# Minibinder substitutions against a peptidoglycan-recognition protein

The target was a peptidoglycan-recognition protein from Endopterygota.

Target sequence: MKLFFSVNLFFSLYSLTKAGCPNIITRNEWGARNPNGTLAPLKQSPAPYVVIHHADTPSCTSRDACMKRVQSIQRYHQDNKGWQDIGYNFIIGEDGNVYEGRGWEKQGAHAKTYNSRSIGICFLGTFTTQLPNSSALNAAKELIKCGIDLNKICTEDEYILIGHKQVASTECPGQALYNEIKTWPRYEPHP

Starting binder: VELTQEQLEDMYFFIKHGGDDDDDDDGDLDANRRARARMRARLRALSPAQRRQLQRFMREYLQ

Backbone model:
């Protein structure tokens, strides 16, 4: 009786932890190009910073539309900024999916002086006056928790959450989204 | 000849995000300068019809 109950509880906890990470669309799935050359690893892993961005693009609410948007951003970064790859570690659509950018272990190109010690998370859309929908916001929060659980982001008492505009001359991630992340755990007003 | 969707998107991103102060990469600055110079040259070479096409795209892309 006790052993059967313990096995059921363990199975339920295992199922919950698996369901806690968001769905991540891999580079192969969204049709990523190869990086130009070899990407440098993060200099600090687990990463002490999470930096929130918006793409300043139209929103996308389907997997097909969001995949095409991520492809367009990668093309622009590689061909028109001369970057090795899409600059963000992860990208989030209003379809509720997370798109794999440079991933958990590689240095991004999203916030000068923070790239080697942060995970850059970018919301597809323009969030100056509107928030991302609840699916996108929840996916971002789940991604951060997943990164902590995987030891890719510093622990929940150690990591530092910031918006791009706090460390660069930019309006990114848009004022509405910025006001939202100020209510999130670990937000740091003076990084 | 009309600009493609990809050309319009790349020009849009360059105009909206191409501020000289906002260099988010810690990497190869020469590659970035060359890429930006190529885009500036493309923008200078647009025909009046292409420029009108881009202007319409700029207004509508975020709508």
């Amino acid at each position: 009786m006790k052993l059967f109950f313990s096995v059921n509880l363990f199975f339920s906890l295992y199922s919950l932890t698996k369901a806690g990470c968001p769905n991540i669309i891999t580079r192969n799935e969204w049709g990523a190009r190869n990086p130009n050359g070899t990407l440098a690893p993060l200099k600090q892993s687990p990463a002490p910073y999470v930096v929130i961005h918006h793409a300043d693009t139209p929103s996308c609410t389907s997997r097909d539309a969001c995949m095409k948007r991520v492809q367009s951003i990668q093309r622009y970064h590689q061909d028109n900024k001369g970057w090795q790859d899409i600059g963000y570690n992860f990208i989030i659509g209003e379809d509720g999916n997370v798109y794999e950018g440079r991933g958990w272990e590689k240095q991004g190109a999203h916030a000068k002086t923070y790239n080697s010690r942060s995970i850059g998370i970018c919301f597809l859309g323009t969030f100056t006056t509107q928030l991302p929908n609840s699916s996108a916001l929840n996916a971002a929060k789940e991604l951060i928790k997943c990164g902590i659980d995987l030891n890719k982001i510093c622990t929940e008492d150690e990591y530092i959450l910031i918006g791009h505009k706090q460390v660069a001359s930019t309006e990114c991630p848009g004022q509405a989204l910025y006001n939202e992340i100020k209510t999130w755990p670990r937000y740091e007003p003076h990084p | 000849v009309e600009l493609t969707q990809e050309q319009l998107e790349d020009m849009y991103f360059f105009i909206k995000h191409g501020g000289d102060d906002d260099d988010d990469d810690d990497g190869d600055l020469d590659a970035n300068r060359r890429a930006r110079a190529r885009m500036r040259a493309r923008l200078r070479a647009l025909s009046p019809a292409q420029r009108r096409q881009l202007q319409r795209f700029m207004r509508e892309y975020l709508q």

All structures and effects described here were computed predictions, and none was measured in a lab.

## D10E/F13W/Y61L

In binder helix 1, Asp10 formed a salt bridge with target Arg75 and a hydrogen bond with Asn80, while Phe13 lay against target Thr57, Ser72 and Tyr76. Tyr61, in helix 3, rested on target Pro58.

The mutant ranked far worse than the starting design, which remained the template, the best design so far. No reliable pose emerged. The larger side chains in helix 1 may have crowded the interface, but no single substitution could be blamed.

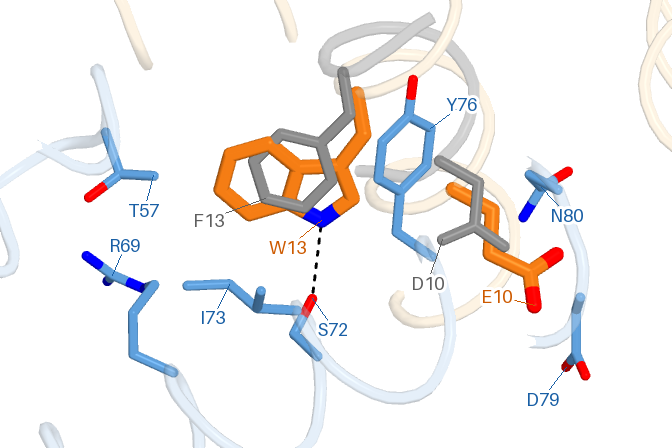
F13W and D10E near target Thr57, Ser72, Tyr76 and Asn80, with old side chains gray, new ones orange and target residues blue. In every panel, a dashed line is a polar contact in that particular model; the text counts only contacts that most of the models share.

## A35E/Y61F/L62F

Ala35, in binder helix 2, sat against target Asn80 and Lys81. Near the binder's C-terminus, Tyr61 met target Pro58, and Leu62 met both Thr57 and Pro58.

Together these substitutions were expected to hurt. Glu35 additionally reached target Gly82, both phenylalanines touched only Pro58, and binder Tyr12 lost its hydrogen bond to the target's Asp56 backbone. The cost could have come from either site.

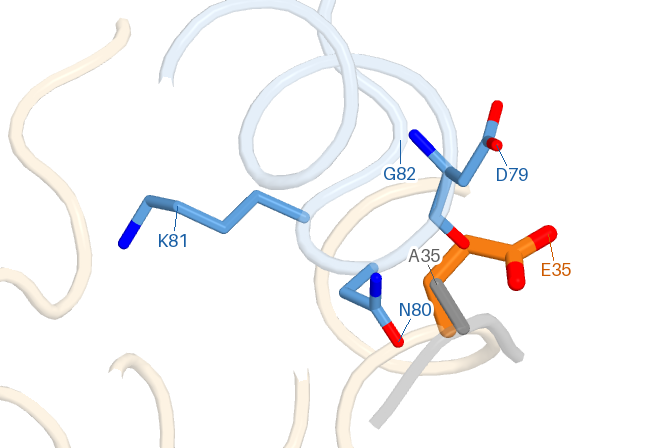
A35E beside target Asn80, Lys81 and Gly82.

## F13L

Binder Phe13 spanned target Thr57, Ser72 and Tyr76, with a backbone hydrogen bond to Tyr76.

Leucine ranked better, and this mutant became the template. Leu13 touched only Tyr76, while Asp23 in the binder's acidic loop gained contacts with target Trp83 and Asn115. A smaller hydrophobic side chain may have let the binder settle more comfortably.

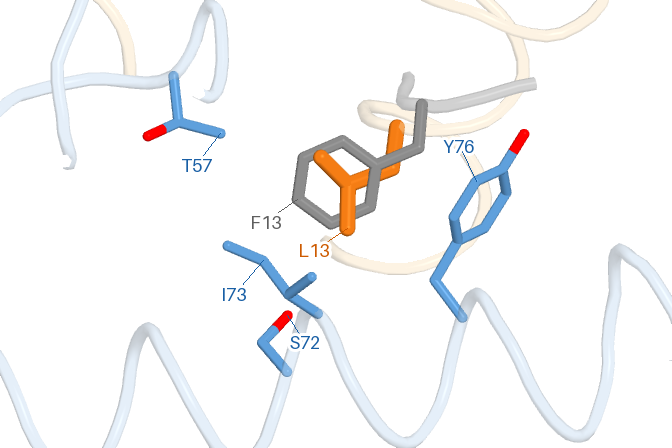
F13L among target Thr57, Ser72, Ile73 and Tyr76.

## R38E

Arg38, in binder helix 2, only grazed target Asp79.

Reversing its charge left the ranking about the same, and the template was kept. Glu38 found no lasting partner, suggesting that this position contributed little to the interface.

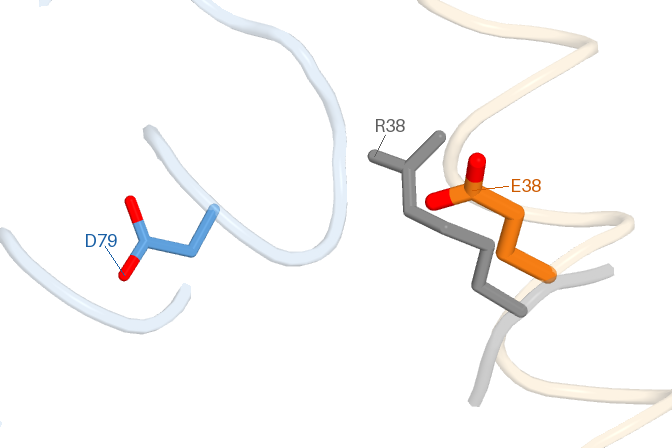
R38E near target Asp79.

## D25G

Asp25, in the binder loop, lay against target Lys112 and hydrogen-bonded to Asn115 and the Thr113 backbone.

The glycine mutant ranked worse. Gly25 just brushed target Trp83 and Ala109, and the loop's contacts were redistributed: binder Asp23 lost its hold, while Asp22 gained a salt bridge with target Lys81. Losing a polar anchor and adding flexibility probably unsettled the loop.

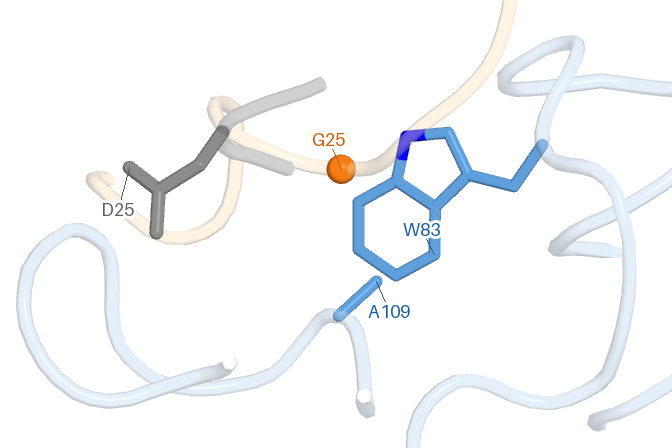
D25G near target Trp83 and Ala109, with the old binder superimposed on the new pose.

## D10L

In the template, binder Asp10 paired with target Arg75.

Leucine here was expected to hurt greatly, and the binder could no longer be placed with confidence. Leucine is similar in shape to aspartate but uncharged, so the missing salt bridge was the likely cause.

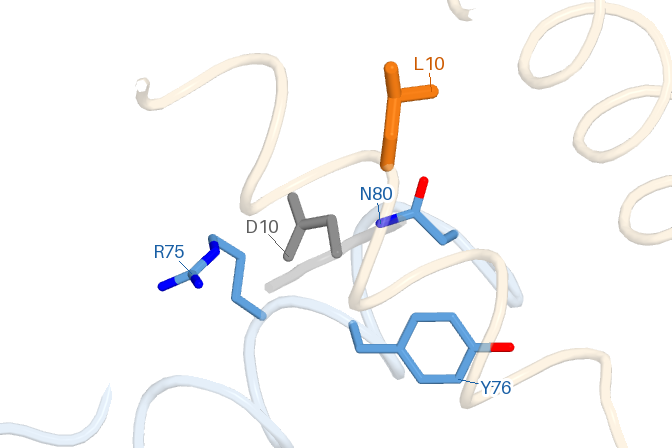
D10L superimposed on the earlier pose, near target Arg75, Tyr76 and Asn80.

## F14M

Phe14, in binder helix 1, packed against target Tyr76.

With methionine, the design ranked worse. Met14 made only glancing contact with target Tyr76 and Asn80, and binder Glu9 lost its bonds to target Ser72 and Arg75. The rigid aromatic ring seemed to seat the helix better than a flexible chain did.

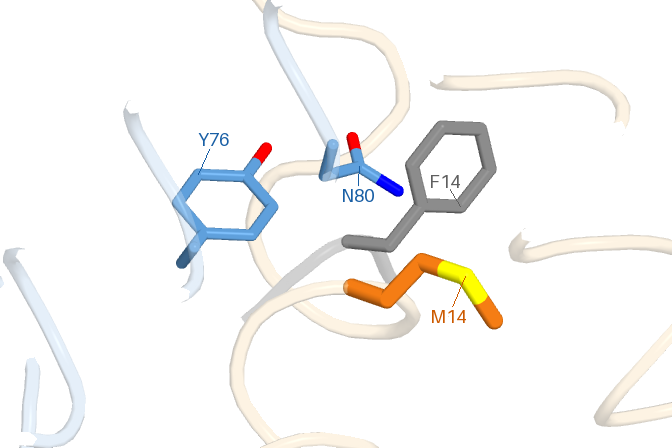
F14M beside target Tyr76 and Asn80.

## H17M

Further along binder helix 1, His17 hydrogen-bonded to the backbone of target Ala55 and leaned on Asp56.

This substitution was expected to hurt. Met17 scarcely reached target Ala55 and Tyr88, and presumably could not replace the hydrogen bond made by histidine's polar ring.

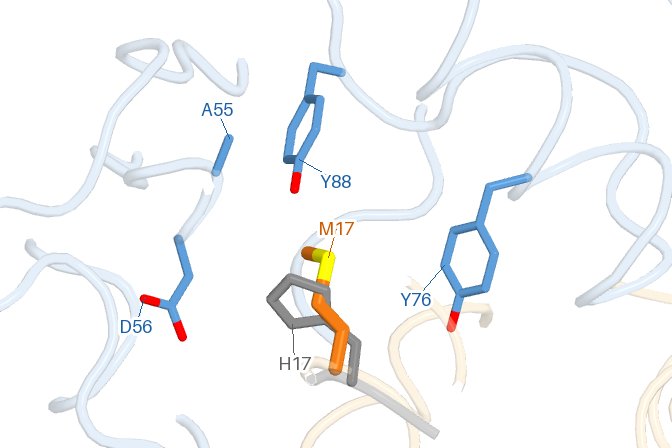
H17M near target Ala55, Asp56, Tyr76 and Tyr88.

## Q5Y/D24E/R36K

Gln5, in binder helix 1, had no stable target contact. Loop residue Asp24 touched target Trp83 and Ala109 and made a backbone hydrogen bond to Lys112. Arg36, in helix 2, skimmed target Asn80.

The mutant ranked better, and all three substitutions joined F13L in the template. Tyr5 remained free, Glu24 lay on target Trp83, and Lys36 packed against target Lys81. Binder Glu9 also gained a salt bridge with target Arg69. Positions 24 and 36 were the likelier contributors, although this mutant did not separate them.

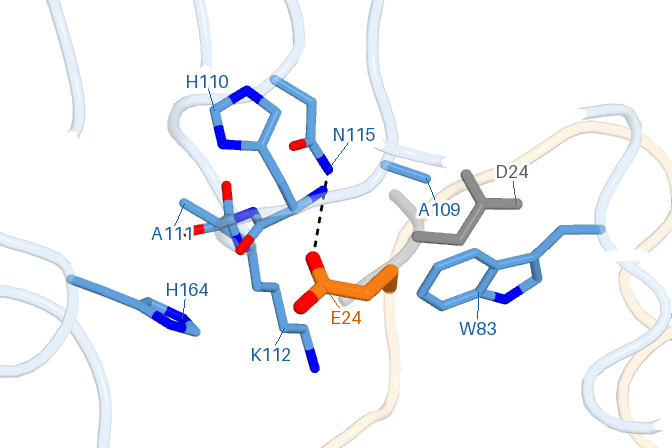
D24E near target Trp83, Ala109, Lys112 and Asn115.

## E6A

Glu6, in binder helix 1, lay along target Arg75 and formed a salt bridge with it.

Trimming it to alanine was expected to help, and E6A was carried forward. Ala6 hydrogen-bonded to Arg75 through its backbone, and binder Asp23 gained a backbone hydrogen bond to target Lys112. With binder Glu9 and Asp10 also pairing with Arg75, another acid nearby may have been redundant or repelled its neighbours.

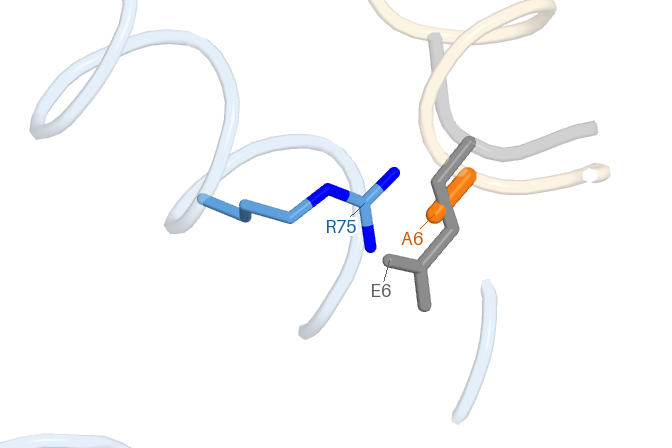
E6A beside target Arg75.

## F14G

This substitution removed the ring that binder Phe14 held against target Tyr76.

The result ranked far worse and gave no dependable pose. Glycine offers no side chain for packing and tends to destabilize helices, which may explain why it cost more than methionine had.

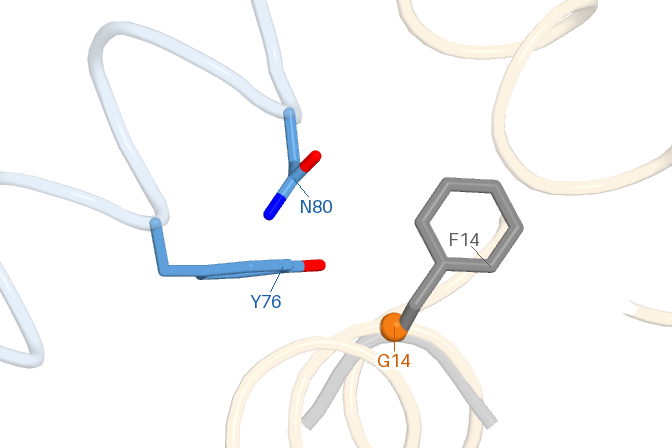
F14G near target Tyr76 and Asn80.

## N32Q/E60D/L62M

Asn32, in binder helix 2, hydrogen-bonded to the target's Gly82 backbone. Glu60, in helix 3, had no regular partner, and Leu62 touched target Thr57, Pro58 and Thr126.

The combination ranked worse. Gln32 packed against target Gly82 and Trp83 without the hydrogen bond, Asp60 stayed free, and Met62 kept leucine's partners. The longer amide at position 32 was a plausible cause, but was not tested alone.

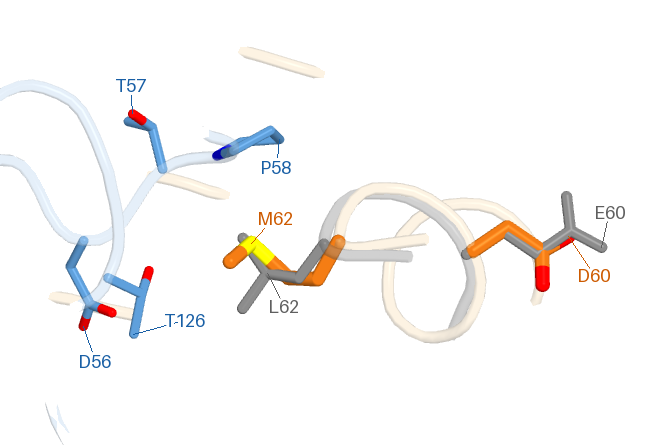
L62M and E60D with target Asp56, Thr57, Pro58 and Thr126.

## A6E/A31N/Y61Q

The backbone of binder Ala6 bonded to target Arg75, and Ala31, in helix 2, lightly touched target Gly82. Binder Tyr61 rested on target Pro58 and by now also hydrogen-bonded to Arg69.

This set was expected to hurt badly. Glu6 restored its salt bridge and Asn31 bonded to the Gly82 backbone, but Gln61 kept only Pro58. Target Arg69 lost its links to binder positions 61 and 9. That loss, along with reversing the favorable E6A, may have outweighed the new bonds.

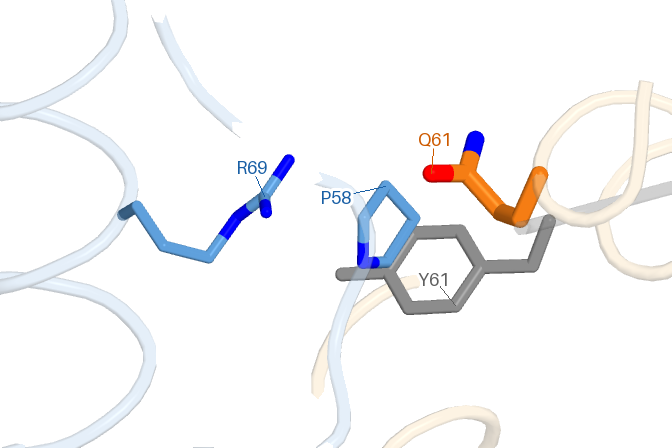
Y61Q beside target Pro58 and Arg69.

## K36L

Lys36, in binder helix 2, lay against target Lys81.

Leucine ranked worse. It barely reached target Asn80, and binder Glu24 lost its packing on target Trp83 and Ala109. A long, unbranched chain with a charged tip probably suited this polar surface better than a branched hydrophobic one.

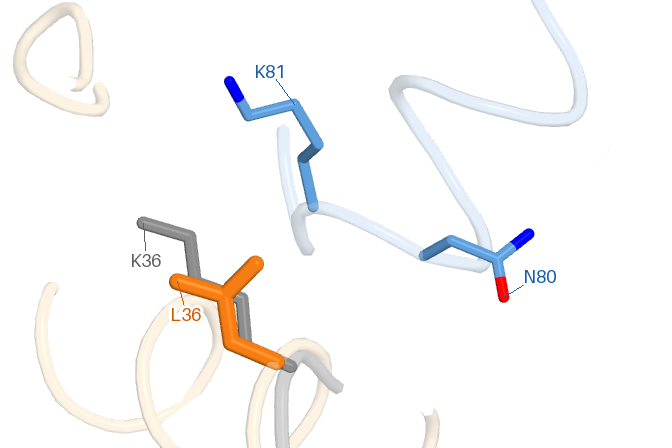
K36L near target Asn80 and Lys81.

## D10S/L13F/E24D

Binder Asp10 engaged target Arg75 and Asn80, and Leu13 touched target Tyr76. In this template, binder Glu24 packed against target Trp83, Ala109 and Lys112, hydrogen-bonding to Asn115 and the Lys112 backbone.

The mutant ranked worse, and its pose shifted. Ser10 made no salt bridge, Phe13 spread over target Thr57, Ser72, Ile73 and Tyr76, and Asp24 kept only Trp83 and Ala109. Any of the three could have contributed, since one removed a charge pair and two undid adopted substitutions.

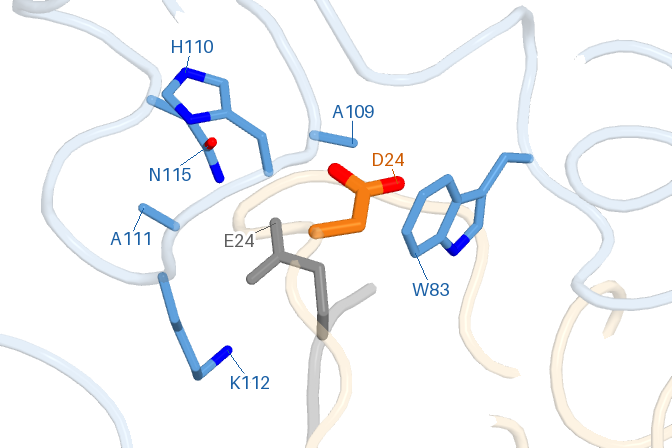
E24D, from the triple mutant, near target Trp83, Ala109, Lys112 and Asn115.

## A35D

The methyl group of binder Ala35 sat next to target Asn80 and Lys81.

Aspartate ranked far worse. It kept those contacts and bonded to the target's Gly82 backbone, while binder Asn32 lost its own bond there. The site appeared too snug for a larger, charged group, consistent with the earlier mutant containing A35E.

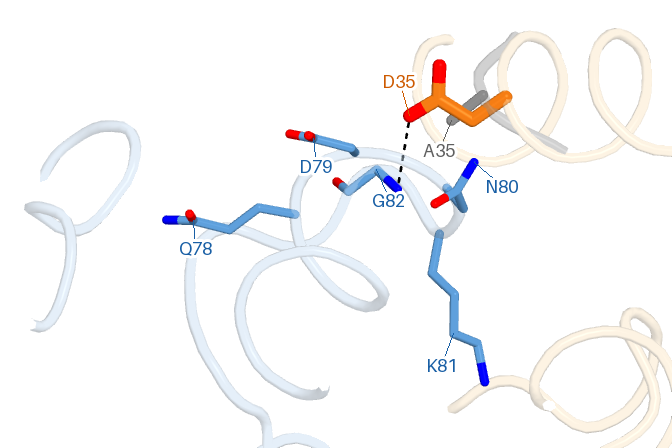
A35D beside target Asp79, Asn80, Lys81 and Gly82.

## E24D

Binder Glu24, which reached from target Trp83 and Ala109 to Lys112 and Asn115, was shortened by one methylene group.

On its own, this was expected to hurt. Asp24 retained only Trp83, and binder Glu9, Asp23 and Asn32 each lost a polar contact. Because the charge was unchanged, reach was the likely difference, supporting a role for D24E in the earlier gain.

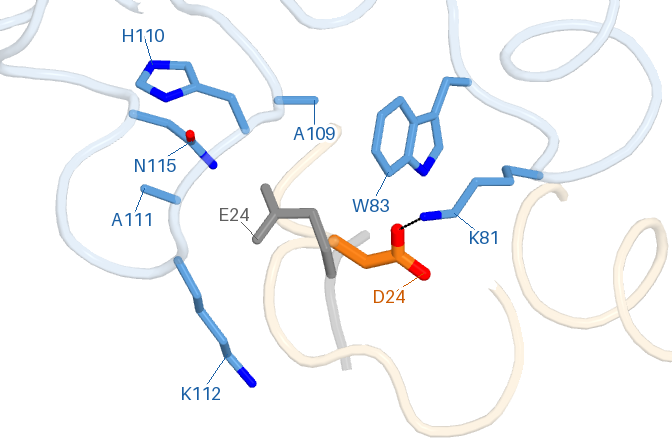
E24D near target Lys81, Trp83, Ala109, Lys112 and Asn115.

## Q5Y/E6A/F13L/D24E/R36K

The best design was the template that followed E6A. It carried these five substitutions, ranked far better than the start and had a confidently predicted interface.

Final binder: VELTYAQLEDMYLFIKHGGDDDDEDDGDLDANRRAKARMRARLRALSPAQRRQLQRFMREYLQ

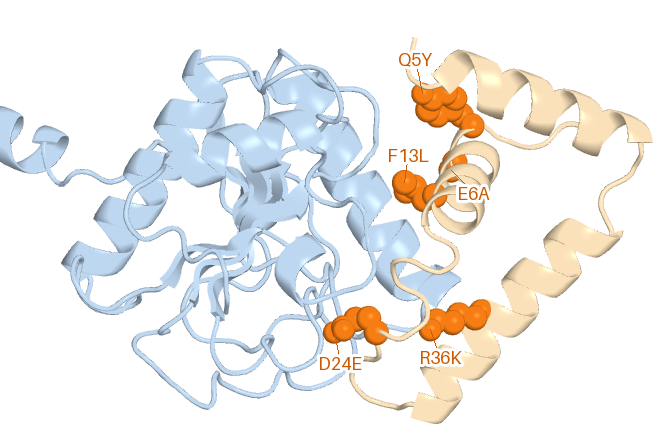
The final complex, with the target pale blue, the binder pale orange and side chains that differ from the start as orange spheres.

## What the target wants from a binder

In binder helix 1, the predictions favored an acid at position 10 facing target Arg75, supported by Glu9, with alanine preferred to another acid at 6. Against target Tyr76, they favored leucine at 13 and an aromatic ring at 14, followed by a hydrogen-bonding histidine at 17. In the loop, they preferred glutamate's reach at 24, between target Trp83 and Asn115. In helix 2, they favored a small alanine at 35 and lysine at 36 beside target Lys81. Binder Asn32, Tyr61 and Leu62 also made contacts, but were changed only in combinations, so the case for keeping them was less certain.

The changes to avoid, by these predictions, were glycine at 14 or 25, methionine at 14 or 17, leucine at 10 or 36, and an acid at 35.